User: The target is [ribosomal protein bS18]-alanine N-acetyltransferase from Eubacteriales.

Target sequence: MSDRIRIVRSNDSHIDGIYEIEKSVFAVPWSKKALYEDIVENILSYYVTALSEKEKRVVGYGGMWLVQDEAHVTNIAVDKAFQGKGVGSAILEALIRKCEISGIRYMTLEVRESNYVAQRLYQKFGFKAEGIRKGYYSDNKKDAIIMWKYL

Starting minibinder: MTAEEAIKIFAEEAEKGASPSELAKAYLELQEQVDDDPSEKEEFRRGMFRIVGEMYYKQRQAAN

Structure prediction before any mutation:
Amino acid sequence: MSDRIRIVRSNDSHIDGIYEIEKSVFAVPWSKKALYEDIVENILSYYVTALSEKEKRVVGYGGMWLVQDEAHVTNIAVDKAFQGKGVGSAILEALIRKCEISGIRYMTLEVRESNYVAQRLYQKFGFKAEGIRKGYYSDNKKDAIIMWKYL
Amino acid sequence: MTAEEAIKIFAEEAEKGASPSELAKAYLELQEQVDDDPSEKEEFRRGMFRIVGEMYYKQRQAAN
């Protein structure tokens, strides 16, 4: 029987679970305090949390900044055990729906040129490569691909 | 102020380790000071998003 994934607006009760995802996905994870400040206190941000009904836990999260009629996707992260199972798509769909009902006309993001999985996800949802920022990611000097979706 | 000047100030706040919440507030304050010209406002907004995107990534080193 397949697991059902619920996508909900992030709140403070999700921070512990989000932190577990953060630690498992990123080499240098943010602290719980930093996550709380970005997800709960950042007045420009909008975050959603993916919950596994079967495992009763957080399995992903993602968010964006909303400014005027534009949104900038800041992060989408999925628990390793749940990768490749449509959780990232569900998160991105929820962000797009928020943009649609909020009158957002443009969504944008930067993605590593080597992150083919994320690029394919964004392309599936209508994001197009619109430019390159050379040396954008200071940790390895790799280029960023700038992608846009028009709503 | 010009968008270039505002971007520099915003970048300096990010380099000092301002939290995302602090940067959001800084953006709103600076945006009110940018010259009332749609192209200047847009240039600052786009510069802010570029800096924010790098900040989210620089502080973490993505697994992919």

Reply: Every structure and binding effect here is a computational prediction, not a measurement.

User: The first step is L23M with M48F. Binder L23 grazes target W65, and M48 packs against it. What are these mutations likely to do to binding?

Reply: Likely diminish it, so the start remains the working design. M23 makes no lasting contact, and F48 still meets target W65, but the binder shifts. A rigid ring may fit there less easily than methionine.

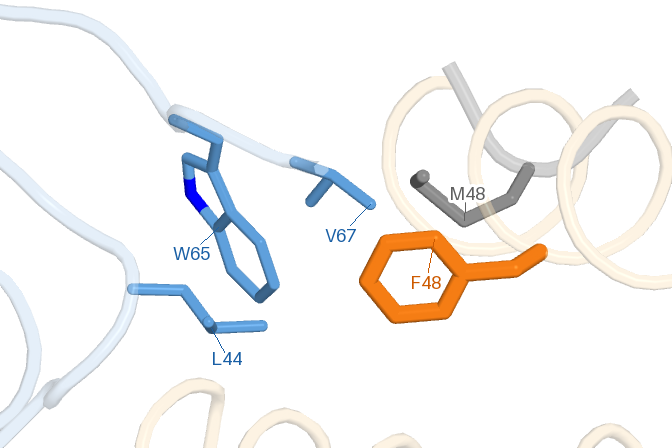
M48F near target L44, W65 and V67, with the old side chain gray, the new orange and target residues blue. In every panel, a dashed line is a polar contact in that particular model; the text counts only contacts that most of the models share.

User: Binder Y27 rests on target V67, while E54 packs against target Y136 and shares a backbone hydrogen bond with it. Is binding enhanced by Y27L with E54I?

Reply: No, predicted binding is greatly diminished, with no reliable placement of the binder. Either mutation could be responsible.

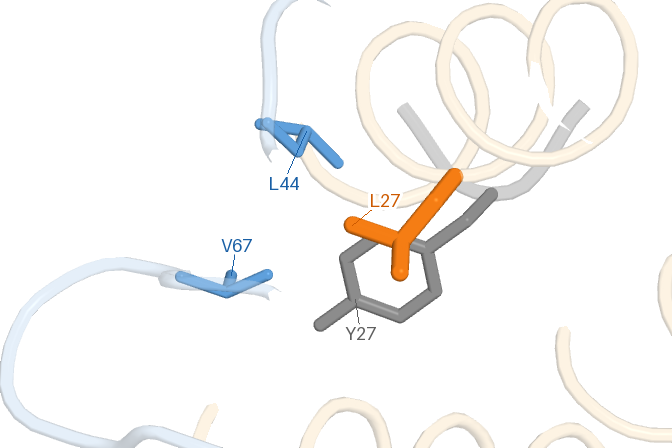
Y27L near target L44 and V67.

User: Binder L23 grazes target W65; R45 touches target V67, hydrogen-bonds to Q68 and salt-bridges to E70. How do L23F and R45Q affect the bound state?

Reply: It is predicted to be destabilised. F23 still only grazes target W65, and Q45 trades the salt bridge for a hydrogen bond. The binder shifts and Y56 loses its bond to target D38, which may matter more than the charge.

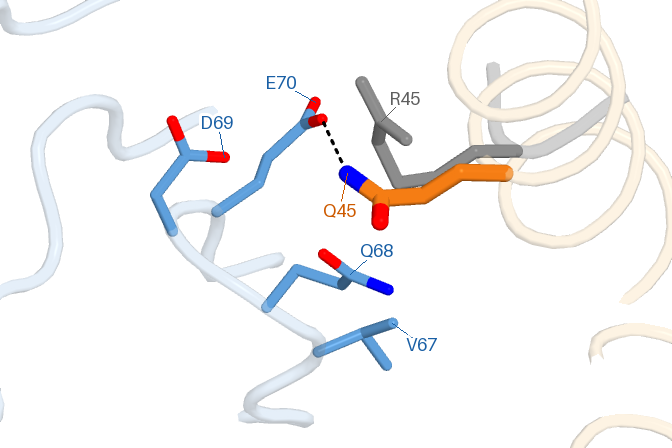
R45Q near target V67, Q68 and E70.

User: Binder M48 touches target W65, and Q59 hydrogen-bonds to target W30. Binder R60 contacts target F26, W30 and the V28 backbone, and salt-bridges to E22. With M48L, Q59I and R60H, would binding remain the same?

Reply: No, it is expected to decrease. L48 and I59 keep their packing, and H60 hydrogen-bonds to target E22 and W30. Losing the salt bridge and backbone bond may outweigh that.

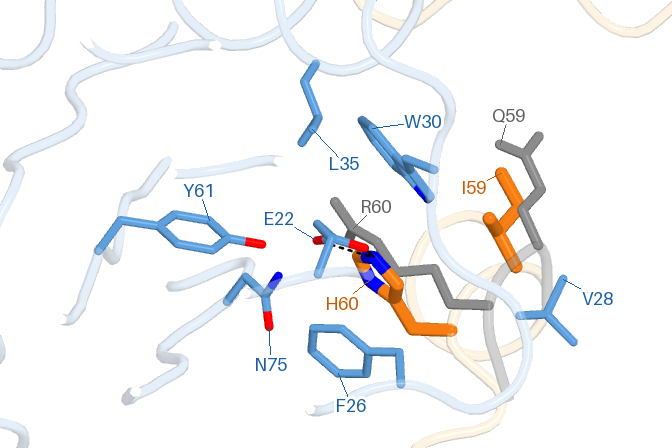
R60H and Q59I near target E22, F26, V28 and W30.

User: Binder Y56 packs among target W30, D38, W65 and T74, hydrogen-bonding to D38 and W65. Does Y56G, paired with R60Y at the salt bridge to target E22, give better affinity?

Reply: No, predicted affinity is far poorer, and no dependable pose emerges. Glycine presumably leaves the tyrosine's pocket empty, though R60Y may contribute.

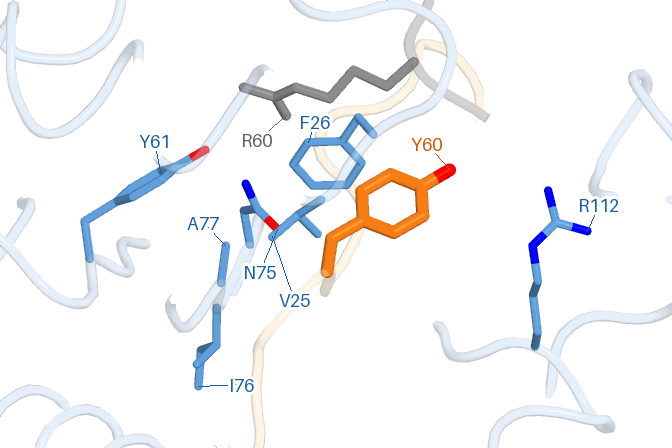
R60Y, overlaid on the earlier pose, near target F26, Y61 and N75.

User: Binder F49 lies against target V67 and H72; Y57 touches target Y137 and hydrogen-bonds to R112. Do F49L and Y57F damage the interface?

Reply: Yes, binding likely suffers badly, and the binder's position becomes uncertain. A ring and a hydroxyl disappear together, so their effects can't be separated.

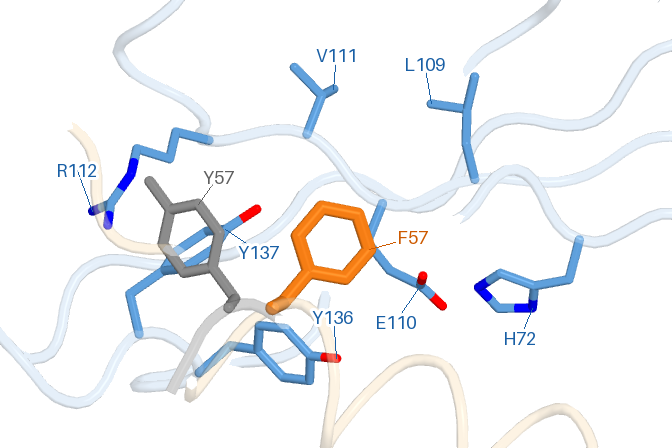
Y57F near target R112, Y136 and Y137.

User: Binder Y57 contacts target R112 and Y137, K58 brushes target S138, and A62 touches target F26. What are Y57L, K58F and A62I likely to do?

Reply: Likely diminish binding. L57 retains only target Y137, F58 hardly engages, and I62 adds target V25. The binder shifts, perhaps to accommodate the bulk, and P20 leaves target W30.

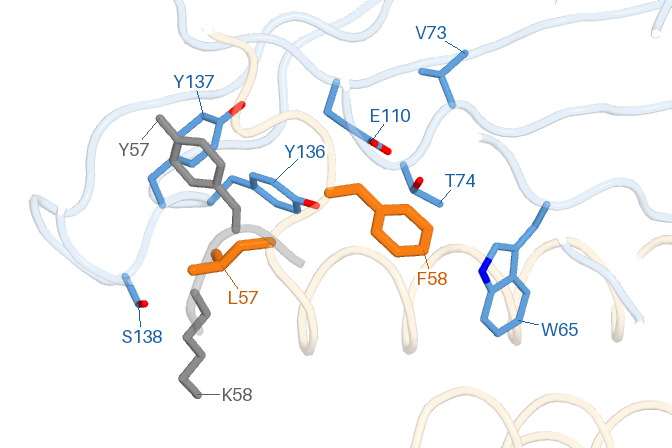
Y57L and K58F near target T74, Y137 and S138.

User: Binder A24 nestles against target L44 and W65, and N64 skims target R112 and N115. Is binding enhanced by A24V with N64T?

Reply: No, it is predicted to fall sharply, without a trustworthy pose. Branched valine may crowd a space suited to alanine, though it isn't tested alone.

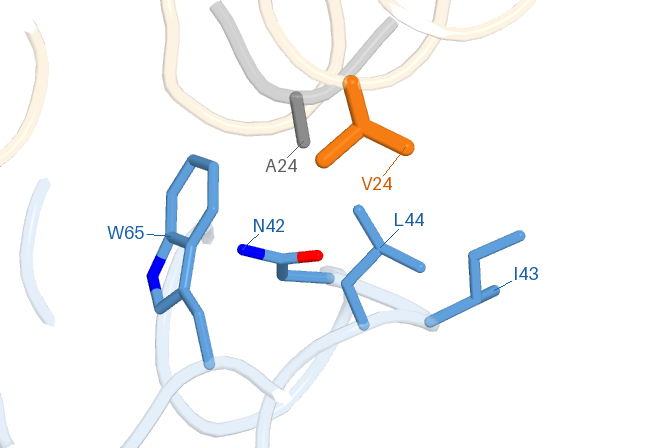
A24V near target L44 and W65.

User: Binder Q59 hydrogen-bonds to target W30, and Q61 lightly touches target V28 and D139. How would you characterise the impact of Q59K with Q61G?

Reply: The modelled bound state is stabilised, and this becomes the working design. K59 packs against target W30 without the hydrogen bond, and G61 gains a backbone bond to target R112. Glycine's flexibility may help the loop settle.

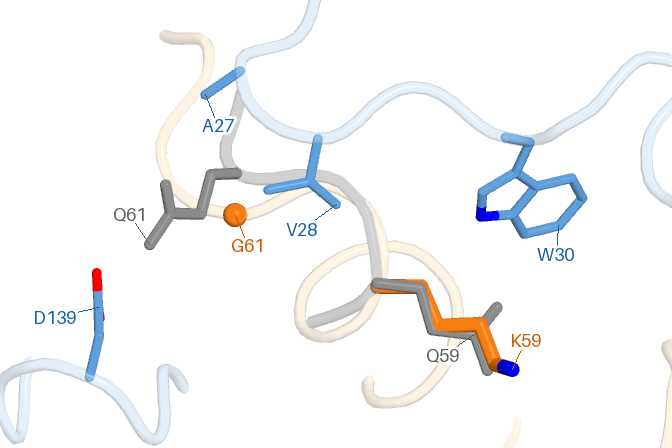
Q59K and Q61G near target V28, W30 and D139.

User: Binder S19 hydrogen-bonds to target E37, and V52 touches target W65. If S19M and V52I were the only differences, would binding remain the same?

Reply: Yes, about the same in the prediction, so neither is kept. M19 spreads across target K33, A34 and E37, possibly offsetting its lost bond, while I52 preserves the nonpolar contact.

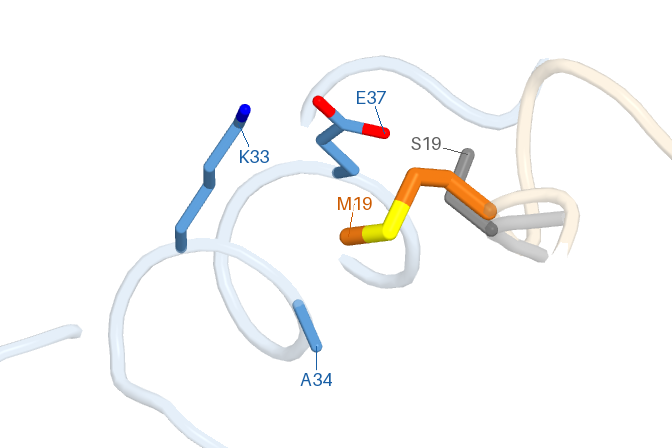
S19M near target K33, A34 and E37.

User: Binder S21 touches target E37 and E41; R45 contacts target V67, Q68 and E70. Binder Y57 now packs against target E110, Y136 and Y137, bonding to the E110 and V111 backbone. Do S21A, R45L and Y57N give better affinity?

Reply: Yes, better predicted affinity, and all three join the working design. A21 meets target E41 and N42, L45 covers target V67 and E70, and N57 stays against both tyrosines. Leucine may suit the nonpolar valine, but no mutation earns individual credit. The salt bridge at 45 and ring at 57 appear dispensable.

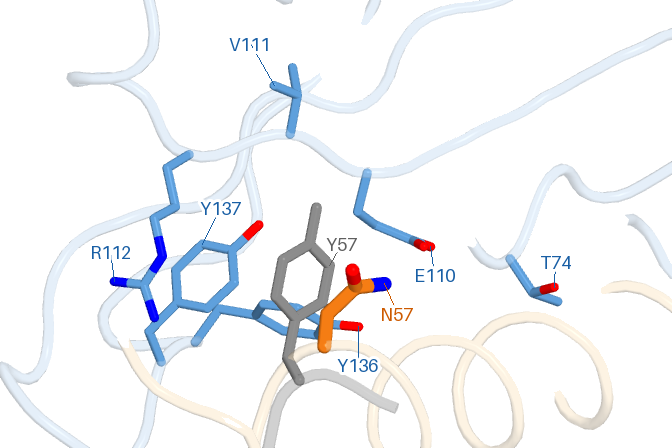
Y57N near target E110, Y136 and Y137.

User: Binder Y56 sits in its pocket, bonded to target D38 and W65; G61 now only brushes target F26, A27, R112 and D139. Do Y56L and G61I damage the interface?

Reply: Yes, binding likely suffers greatly. L56 retains only target W30 and T74, while I61 gains packing and backbone bonds at target A27 and V28. These apparently can't replace the tyrosine's hydrogen bonds, though the loop change could also hurt.

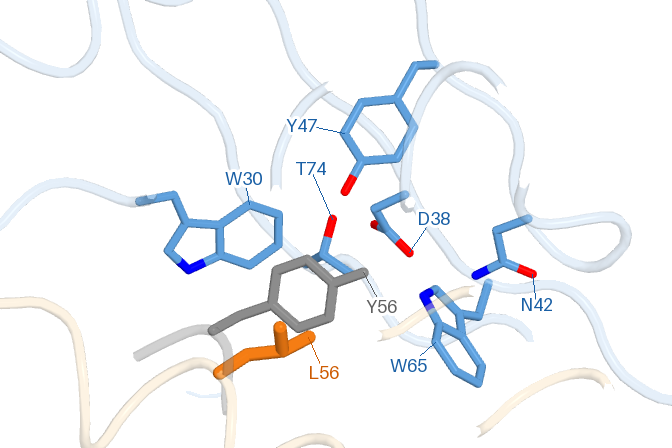
Y56L near target W30, D38, W65 and T74.

User: Binder E54 has packing and a backbone bond with target Y136, and K59 now just grazes target V28. What are E54D and K59Q likely to do?

Reply: Likely little, and the working design stands. Q59 also grazes target V28, while D54 only skims target R133 and Y136. That suggests the contacts at 54 aren't essential.

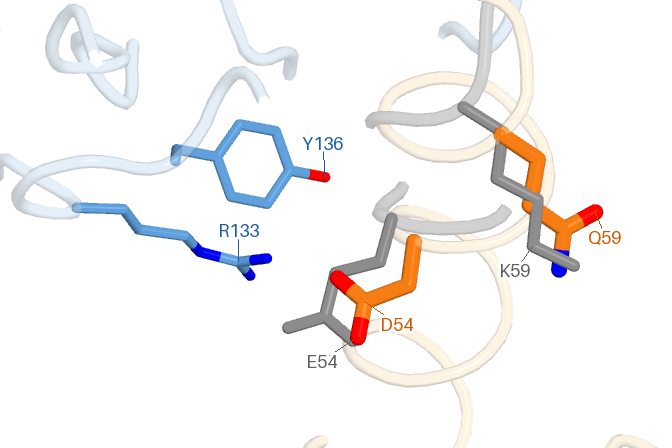
E54D and K59Q, with target R133 and Y136 shown.

User: Binder V52 packs against target W65, and N64 brushes target A27. Is binding enhanced by V52K with N64F?

Reply: No, it is predicted to be much diminished. K52 still meets target W65, and F64 reaches a patch including target I76, L121 and Y122, but binder P20 loses target W30. Placing a charge against tryptophan at the interface's centre may be costly.

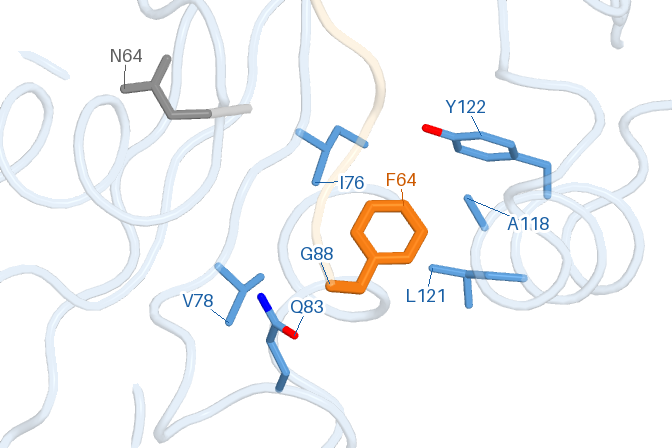
N64F, with the old binder overlaid on the new pose, near target I76, L121 and Y122.

User: Binder M48 and Y56 both lean on target W65, and Y56 also bonds to target D38. How do M48A and Y56D affect the bound state?

Reply: It is predicted to be severely destabilised, with no convincing pose. Both mutations remove bulk, and aspartate would probably repel target D38.

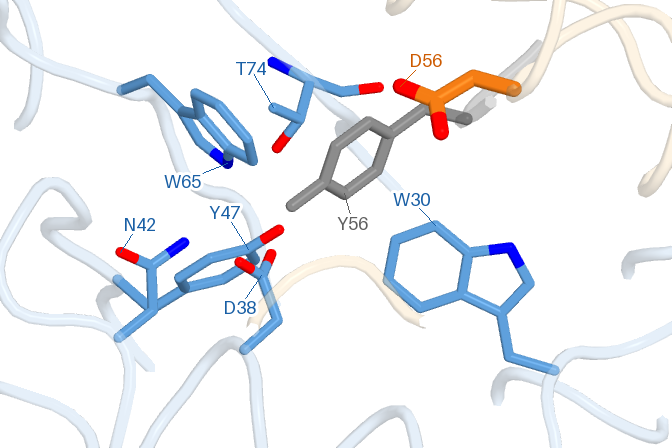
Y56D near target W30, D38 and W65.

User: Binder F49 covers target V67 and H72, with a backbone bond to H72, and E54 contacts target Y136. With F49S and E54S, would binding remain the same?

Reply: No, it is expected to drop steeply. Both backbone bonds survive and S49 adds a bond to target H72, but both positions lose their packing. Since 54 tolerates looser contact with aspartate, the missing ring is the likelier cause.

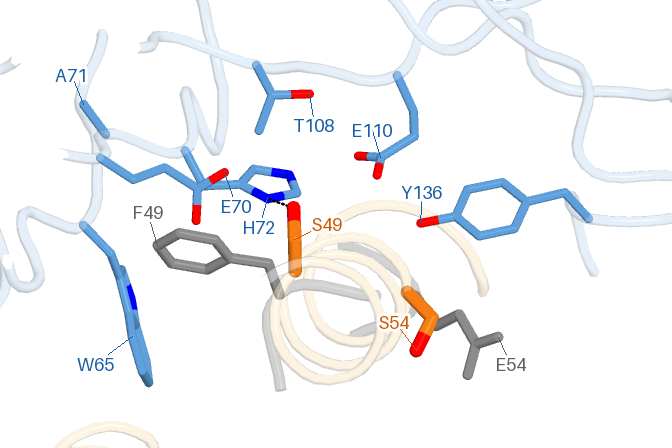
F49S and E54S near target H72 and Y136.

User: Binder K25 has no lasting target contact, and G53 shares a backbone bond with target Y136. Do K25R and G53S give better affinity?

Reply: Yes, predicted affinity improves, and both are kept. R25 still makes no stable contact, while S53 retains the backbone bond and adds hydrogen bonds to target E110 and Y136. That hydroxyl is the plausible explanation, though it isn't isolated.

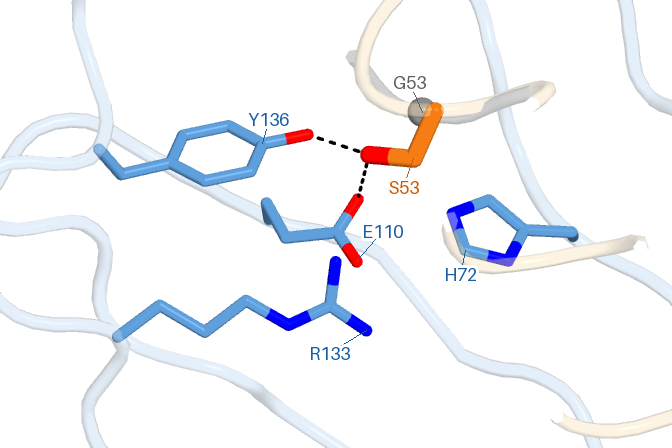
G53S near target E110 and Y136.

User: Which design is best overall, and what does this target want?

Reply: That last one, carrying S21A, K25R, R45L, G53S, Y57N, Q59K and Q61G. It has a confidently modelled interface and is predicted to bind far better than the start.

Final sequence: MTAEEAIKIFAEEAEKGASPAELARAYLELQEQVDDDPSEKEEFLRGMFRIVSEMYNKKRGAAN

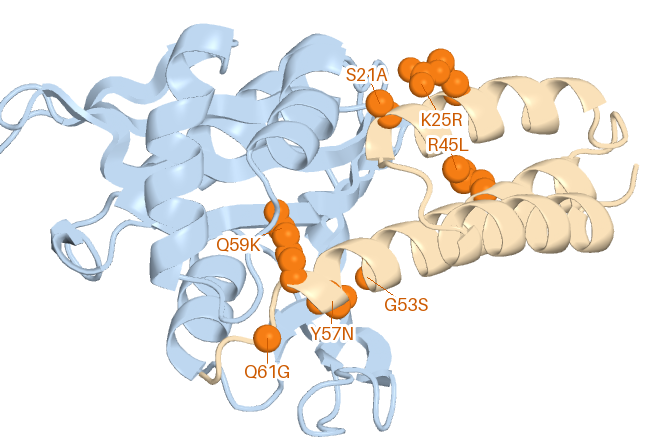
The final complex, with target pale blue, binder pale orange and side chains changed from the start as orange spheres.

The predictions favor a nonpolar core over target L44, W65 and V67: small A24, aromatic Y27 and F49, and aliphatic L45, M48 and V52. Binder Y56 appears to anchor it, combining ring packing with hydrogen bonds to target D38 and W65.

Around that core, they favor small polar S53 and N57 near target E110 and Y136, a flexible G61, and basic R46 and K59, which finally pair with target E70 and E22. Binder R60 rests against target F26.

Because mutations come in groups, the warnings are inferences: avoid replacing Y56 or F49, enlarging A24 or charging position 52. Extra contacts at the edge don't appear to make up for a weakened core.